# A nanobody against the transcriptional repressor NrdR

We start with a nanobody that lies across a largely helical surface of NrdR.

Here is the target: MRCPKCKKSETRVIDSRDTNFSRQIRRRRECESCAFRFTTFEHIEAAHFVVIKKDGSREPYQREKIESGIWKSCEKRPVTEAQIEALLNNLEDKWSAHGKEIPTKLIGKGIMDGLKKIDEVAYIRFASVYRQFKDVESFKKELAKLLE

And here is the starting design: DVQLVESGGGLVQPGGSLRLSCAASGRTGNIIVTGWFRQAPGKEREFVVAITFGGRTYDAVSLEGRFTISRDNAKNTVYLQINSLRPEDTAVYYCASIVLIDDEDLNELVLVLYWGQGTLVTVSS

A model of the two together, with the target as the first chain:
Amino acid sequence: MRCPKCKKSETRVIDSRDTNFSRQIRRRRECESCAFRFTTFEHIEAAHFVVIKKDGSREPYQREKIESGIWKSCEKRPVTEAQIEALLNNLEDKWSAHGKEIPTKLIGKGIMDGLKKIDEVAYIRFASVYRQFKDVESFKKELAKLLE
Amino acid sequence: DVQLVESGGGLVQPGGSLRLSCAASGRTGNIIVTGWFRQAPGKEREFVVAITFGGRTYDAVSLEGRFTISRDNAKNTVYLQINSLRPEDTAVYYCASIVLIDDEDLNELVLVLYWGQGTLVTVSS
Repeated sequence: MRCPKCKKSETRVIDSRDTNFSRQIRRRRECESCAFRFTTFEHIEAAHFVVIKKDGSREPYQREKIESGIWKSCEKRPVTEAQIEALLNNLEDKWSAHGKEIPTKLIGKGIMDGLKKIDEVAYIRFASVYRQFKDVESFKKELAKLLE
Repeated sequence: DVQLVESGGGLVQPGGSLRLSCAASGRTGNIIVTGWFRQAPGKEREFVVAITFGGRTYDAVSLEGRFTISRDNAKNTVYLQINSLRPEDTAVYYCASIVLIDDEDLNELVLVLYWGQGTLVTVSS
């Protein structure tokens, strides 16, 4: 890897550490010429599987999109990054083994099952993203009070 | 696919106590929250109290803590204990559950509200 400062010389790895449950390697690098030091991260490239939406359309799986939705449900809850990271790592392993195409319903069910074990309020908040039939609105106001 | 059946209603004296039951059957594993509502003659249905699957509870403030909800998971039954009964508590009491359903016809997860048929509580004046 070329030095990002001088852009002339190669860099060498001077330290390596496993991070993120051994899914990531943090490397410390040093320029062989100007001695500039910087950090790089190596990730296992996520399995490229496709999400099949309700309407039949397809999109690439995006961990960041899923994680953002989960964190929205966890506002003001005692849920840690380690818990969500472990949840998603476990689910991604299962989804990758399932196949190259994963229905959105299966993704939602996996997240719901995992959140149910982590935080009741986050679980119920996440469930509220789903389509609601008639009369749920009459109970929804009271449900919001339960989740404060 | 969830059925709710209330029981335990009847005629009671002021100051008495009564315990209502809401027995759930069908695909009960995905019940998110169960609550009690009541409808007095000539009035709109009103919220009484609710319990989540994890045991969090919320009751209407106007009921002054006289209504207690509890759950027996082994029996798939939610209970409403009503203490210090008053004539204004006379109503039909309904249980309702919000359930997460895998709707095969829509091929999606949905939230559905199921209602029981109700049980009448009459407090003599």

The structures and binding effects are all predictions, so they may be mistaken. Numbering runs sequentially along each chain, without an antibody scheme, and mutations are always in the binder.

CDR2 sits against target E120, Y123 and I124. CDR1, CDR3 and the framework gather around target F139, while CDR3 also reaches target K105 and pairs with the backbone of target R131 and F133.

## G35S, F53L and L106F

Binder G35 grazes target F139, F53 lies against target K116, E120, Y123 and I124, and L106 meets target F133. With serine, leucine and phenylalanine in their places, predicted affinity falls sharply. No reliable pose emerges to show us why, and we keep the start as our working design.

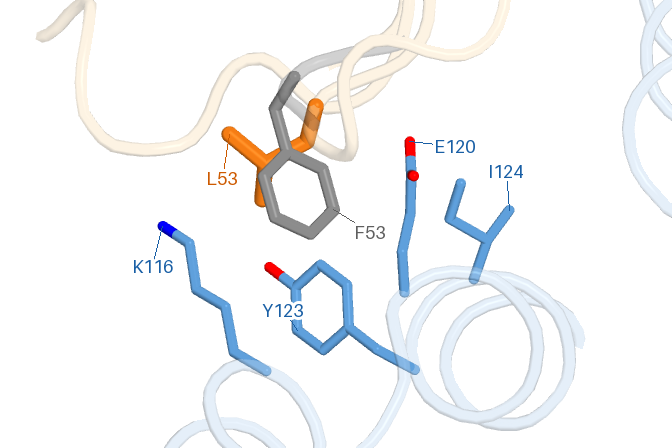
F53L is overlaid on the earlier pose, with the old side chain gray, the new one orange, and target K116, E120, Y123 and I124 blue. Only one of the repeated predictions is pictured each time, with dashes for its possible hydrogen bonds; the description keeps to bonds found in a majority of the models.

## T52N, F53Y and G55H

These mutations cluster in CDR2. Beside F53, binder T52 hydrogen-bonds to target E120, which G55 only brushes. The variant is predicted to bind much worse and cannot be placed with confidence. Disturbing the threonine's hydrogen bond is one possible cause.

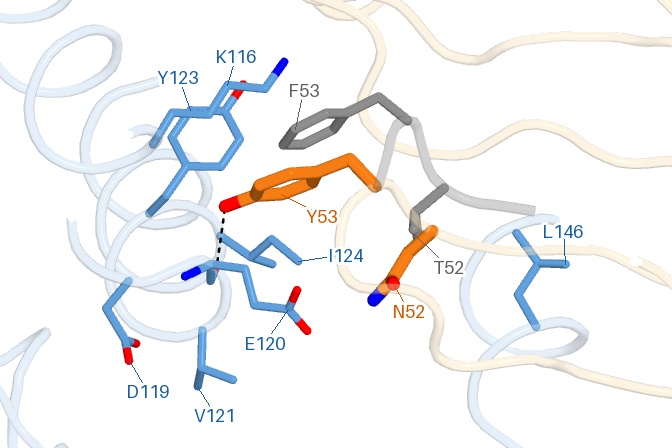
F53Y and T52N appear with target residues including E120, Y123, I124 and L146.

## G35V and F53V

Now valine replaces both the glycine near target F139 and the ring against target Y123 and I124. The pair is predicted to be strongly deleterious, leaving no dependable pose. Valine might crowd the first site or underfill the second.

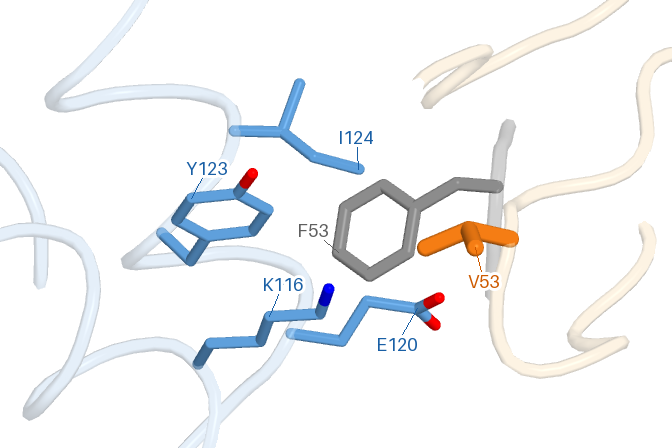
F53V is shown beside target K116, E120, Y123 and I124.

## F53Y and L113M

The ring beside target Y123 gains a hydroxyl, and binder L113, which touches target D135, V136 and F139, becomes methionine. This variant is predicted to bind better and becomes the working design. Both residues keep their partners, and binder F47 now reaches target F139. Flexible methionine may settle more easily here, although neither mutation is tested alone.

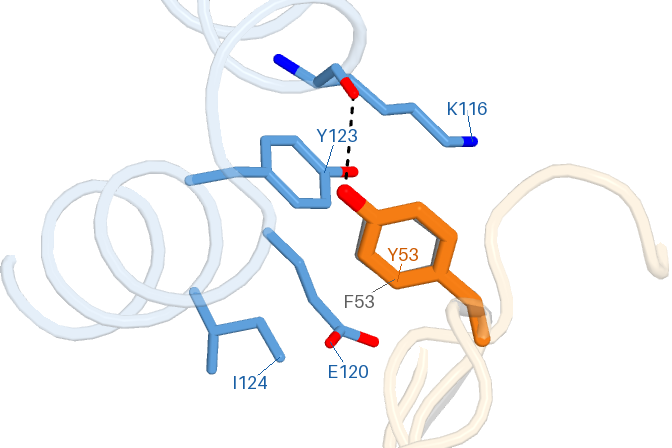
F53Y sits among target K116, E120, Y123 and I124.

## I32K and L106I

Binder I32 rests on target I124, and L106 on target F133. Changing them to lysine and isoleucine is expected to give a far weaker binder. The pose is uncertain, but burying a charge against a hydrophobic side chain could be costly.

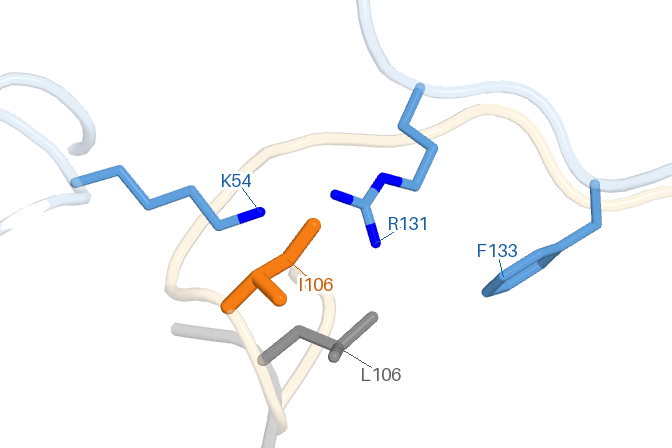
L106I is overlaid on the earlier pose near target K54, R131 and F133.

## I32L and L109F

Here the isoleucine on target I124 becomes leucine, while binder L109, among target K105, K109 and Y130, becomes phenylalanine. Predicted affinity rises, and we carry both forward. L32 adds target Y123 and F109 adds target M112. Fuller hydrophobic packing plausibly outweighs the loss of binder E108's salt bridge to target R131.

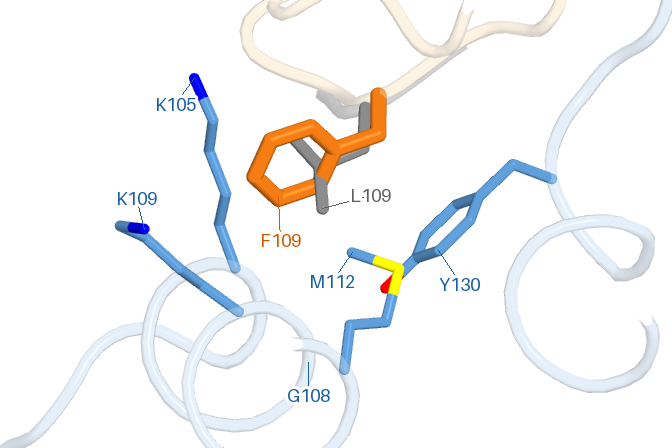
L109F is shown with target K105, G108, K109, M112 and Y130.

## I31T, Y53F and F109L

Binder I31, which has no lasting target contact, becomes threonine. Y53, beside target Y123, and F109, against target M112, revert to their starting residues. The result is predicted to bind far worse. Position 53 keeps its partners, but L109 loses target M112. That suggests the ring at 109 matters, though I31T could act indirectly.

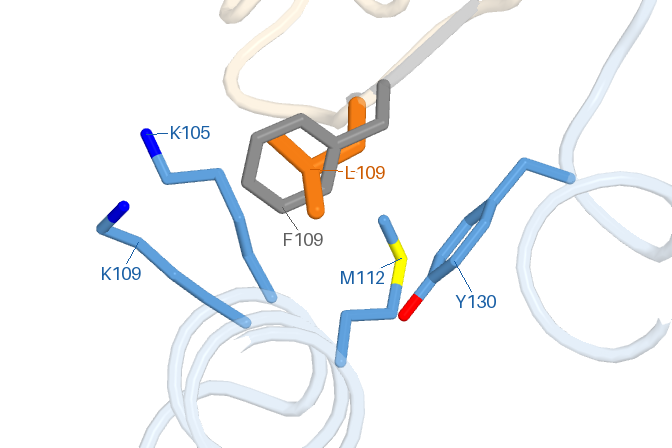
F109L faces target K105, K109, M112 and Y130.

## Y58W and I98T

Binder Y58 lies along target E142, K145 and L146, and I98 touches target F139. With tryptophan and threonine there, predicted affinity drops steeply. W58 hydrogen-bonds to the backbone of target E142, and T98 retains its contact, but binder R56 loses its bonds to the backbone of target L146 and E148. The bulkier ring may displace the target's tail.

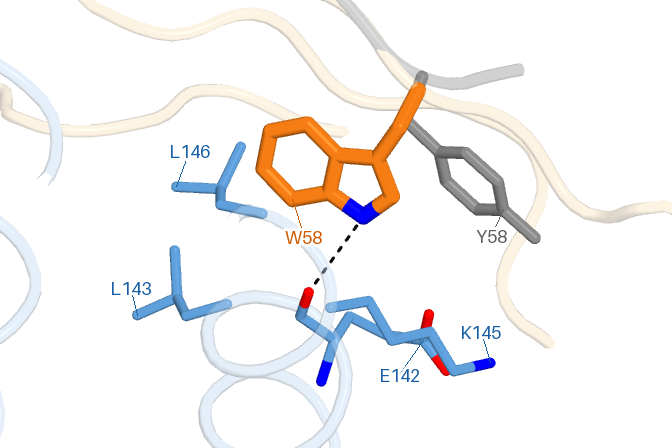
Y58W appears alongside target E142, L143, K145 and L146.

## L100I and N107F

In CDR3, L100 contacts target M112 and A127, while N107 skims target K105. Substituting isoleucine and phenylalanine is predicted to be highly deleterious. The loop may change shape, but without a trustworthy pose the contacts offer no explanation.

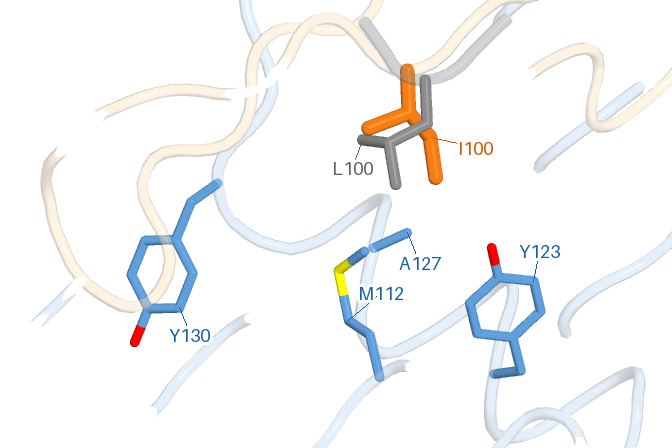
L100I is drawn with target M112, Y123, A127 and Y130.

## R56K and L111G

Binder R56 holds the backbone of the target's tail. L111 nestles against target S128, Q132 and V136 and pairs with the backbone of target R131 and F133. With lysine and glycine, we expect a much weaker binder. Both new residues make only glancing contact. Lysine probably cannot reproduce arginine's hydrogen bonds, and glycine may leave the loop too flexible to pair.

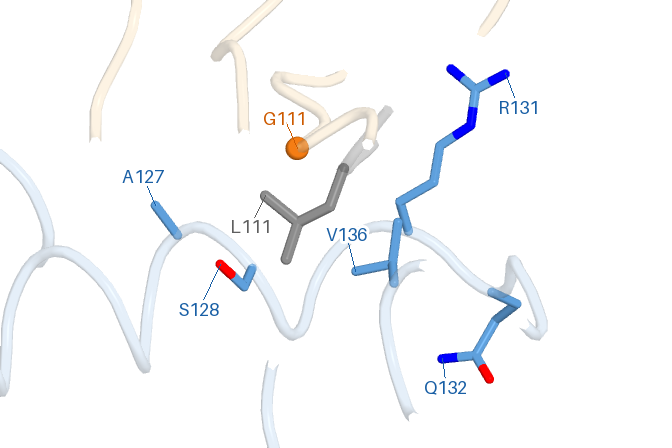
L111G is shown near target A127, S128, R131, Q132 and V136.

## D102N and L111R

This variant neutralizes binder D102, which forms a salt bridge with target K105, and puts arginine where L111 meets target V136. It is predicted to bind much worse, with no convincing pose. Either the lost charge pair or a new charge in a snug site could be responsible.

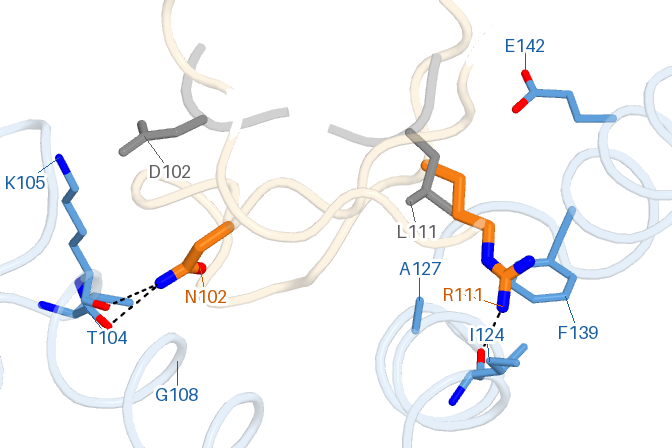
L111R and D102N appear with target residues including K105, I124, A127 and F139.

## R56Q and I98N

Amide side chains replace binder R56, at the target's tail, and I98, on target F139. Predicted affinity falls. Both new residues make only faint contact, and binder T52 and Y53 lose some packing. Removing the like charge near target R77 apparently does not make up for these losses.

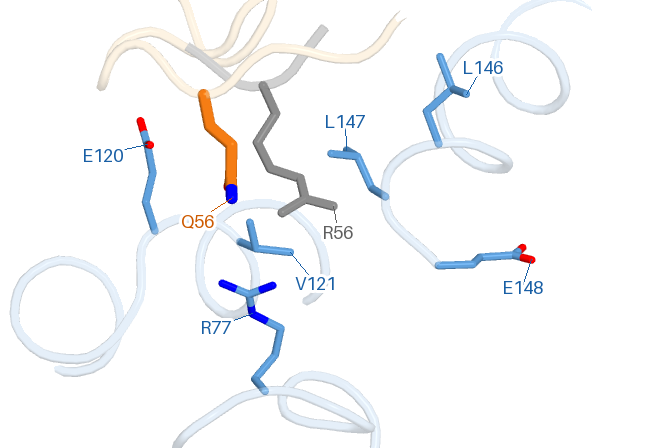
R56Q is shown with target R77, E120, V121 and L146 through E148.

## Y53F, V110A and V112K

Binder Y53, beside target Y123, loses its hydroxyl. V110, loosely touching target Y130, R131 and F133, shrinks to alanine, and V112, on target F133, becomes lysine. The combination is predicted to be beneficial and becomes our working design. F53 and K112 keep the same partners, A110 settles against target R131, and binder L111 regains target A127. The smaller alanine may let the loop sit closer, though the credit cannot be divided.

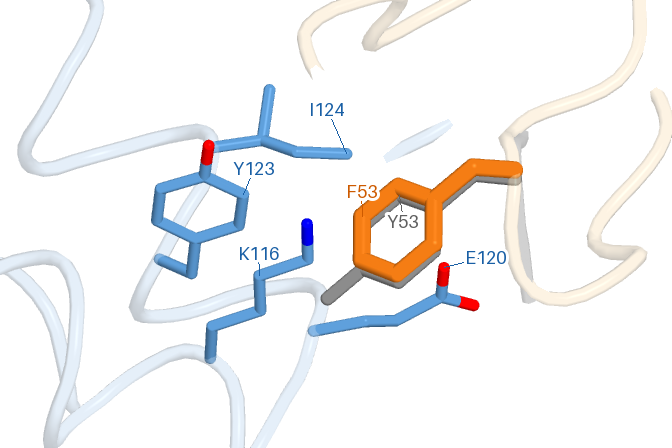
Y53F lies beside target K116, E120, Y123 and I124.

## R56W, F109M and A110E

Binder R56 bonds to the target's tail, F109 reaches target M112, and A110 meets target R131. With tryptophan, methionine and glutamate, the variant is expected to be a far weaker binder. Its placement is unresolved, but lost hydrogen bonds, lost ring packing or crowding could each contribute.

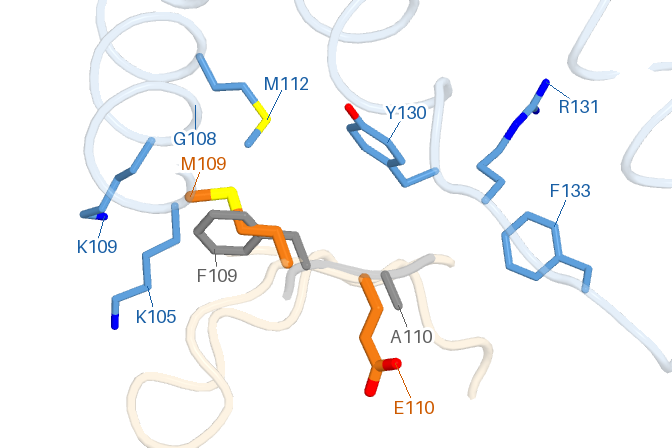
F109M and A110E appear with target residues including K109, M112, Y130 and R131.

## F53Y and E104L

The ring against target Y123 becomes tyrosine again, and binder E104, which has no persistent target partner, becomes leucine. Predicted affinity falls a long way, and no clear pose forms. Since tyrosine is tolerated in earlier working designs, suspicion falls on E104L, perhaps through loop shape or charge. The contacts do not settle it.

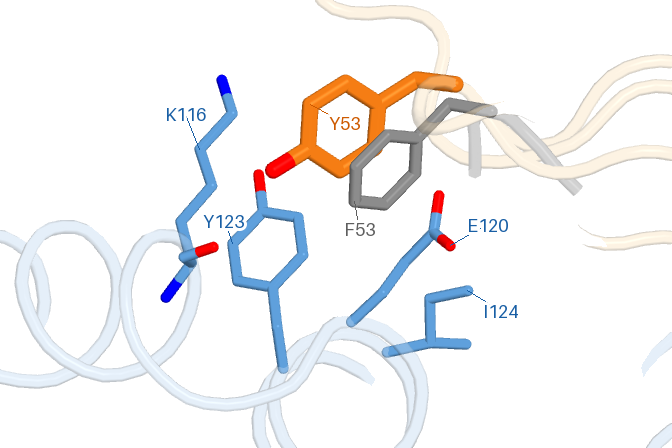
F53Y is drawn against target K116, E120, Y123 and I124.

## F53M, Y58A and A110V

These mutations remove the rings lying on target Y123 and K145, and restore valine beside target R131. The variant is predicted to bind far worse. M53 merely brushes target E120, A58 retains only target L146, and V110 has no stable contact. Lost aromatic packing is a likely contributor.

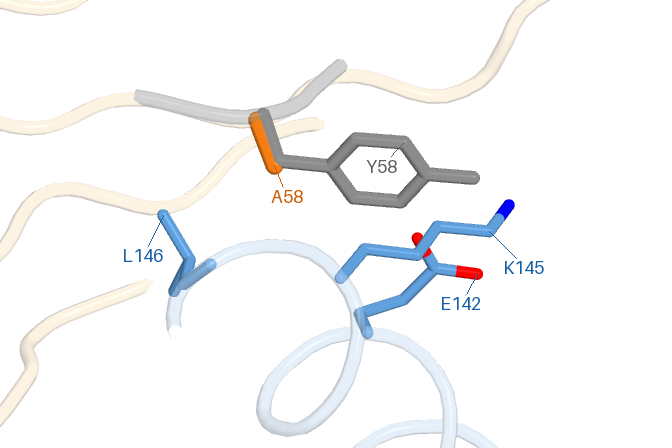
Y58A is shown beside target E142, K145 and L146.

## What NrdR wants from a binder

The best design carries I32L, L109F, V110A, V112K and L113M, with position 53 back at phenylalanine. Its interface is confidently modelled, and it is predicted to bind far better than the start.

Here is its sequence: DVQLVESGGGLVQPGGSLRLSCAASGRTGNILVTGWFRQAPGKEREFVVAITFGGRTYDAVSLEGRFTISRDNAKNTVYLQINSLRPEDTAVYYCASIVLIDDEDLNEFALKMYWGQGTLVTVSS

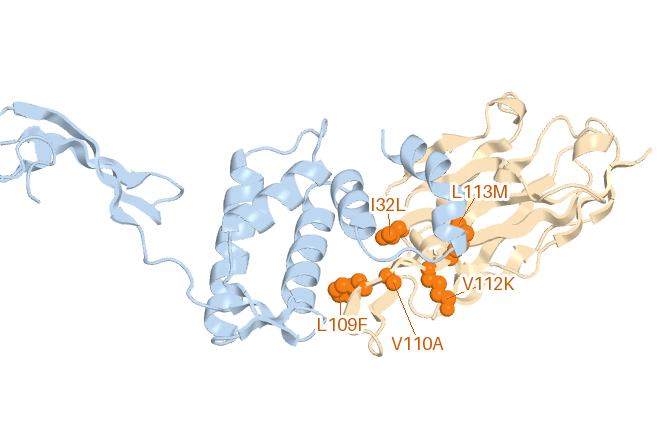
The whole complex shows the target in pale blue and the binder in pale orange, with side chains that differ from the start as orange spheres.

Because the mutations come in groups, our lessons for single positions are inferences. Against target Y123 and I124, the predictions favor leucine at binder position 32 and phenylalanine or tyrosine at 53, with binder T52 hydrogen-bonding to target E120. Along the target's tail, they favor keeping binder R56 and Y58.

In CDR3, they favor an aromatic ring at 109 reaching target M112, a small residue at 110, and leucine at 111, where the backbones pair. Hydrophobic residues at 98 and 113 cover target V136 and F139, while acidic binder D102 and E108 meet target K105 and K54.

Predicted affinity suffers in variants that remove those rings, replace R56, enlarge G35, or put charge at 32 or 111. On this surface, the predictions favor modest changes in packing that preserve the hydrogen bonds to the target's backbone.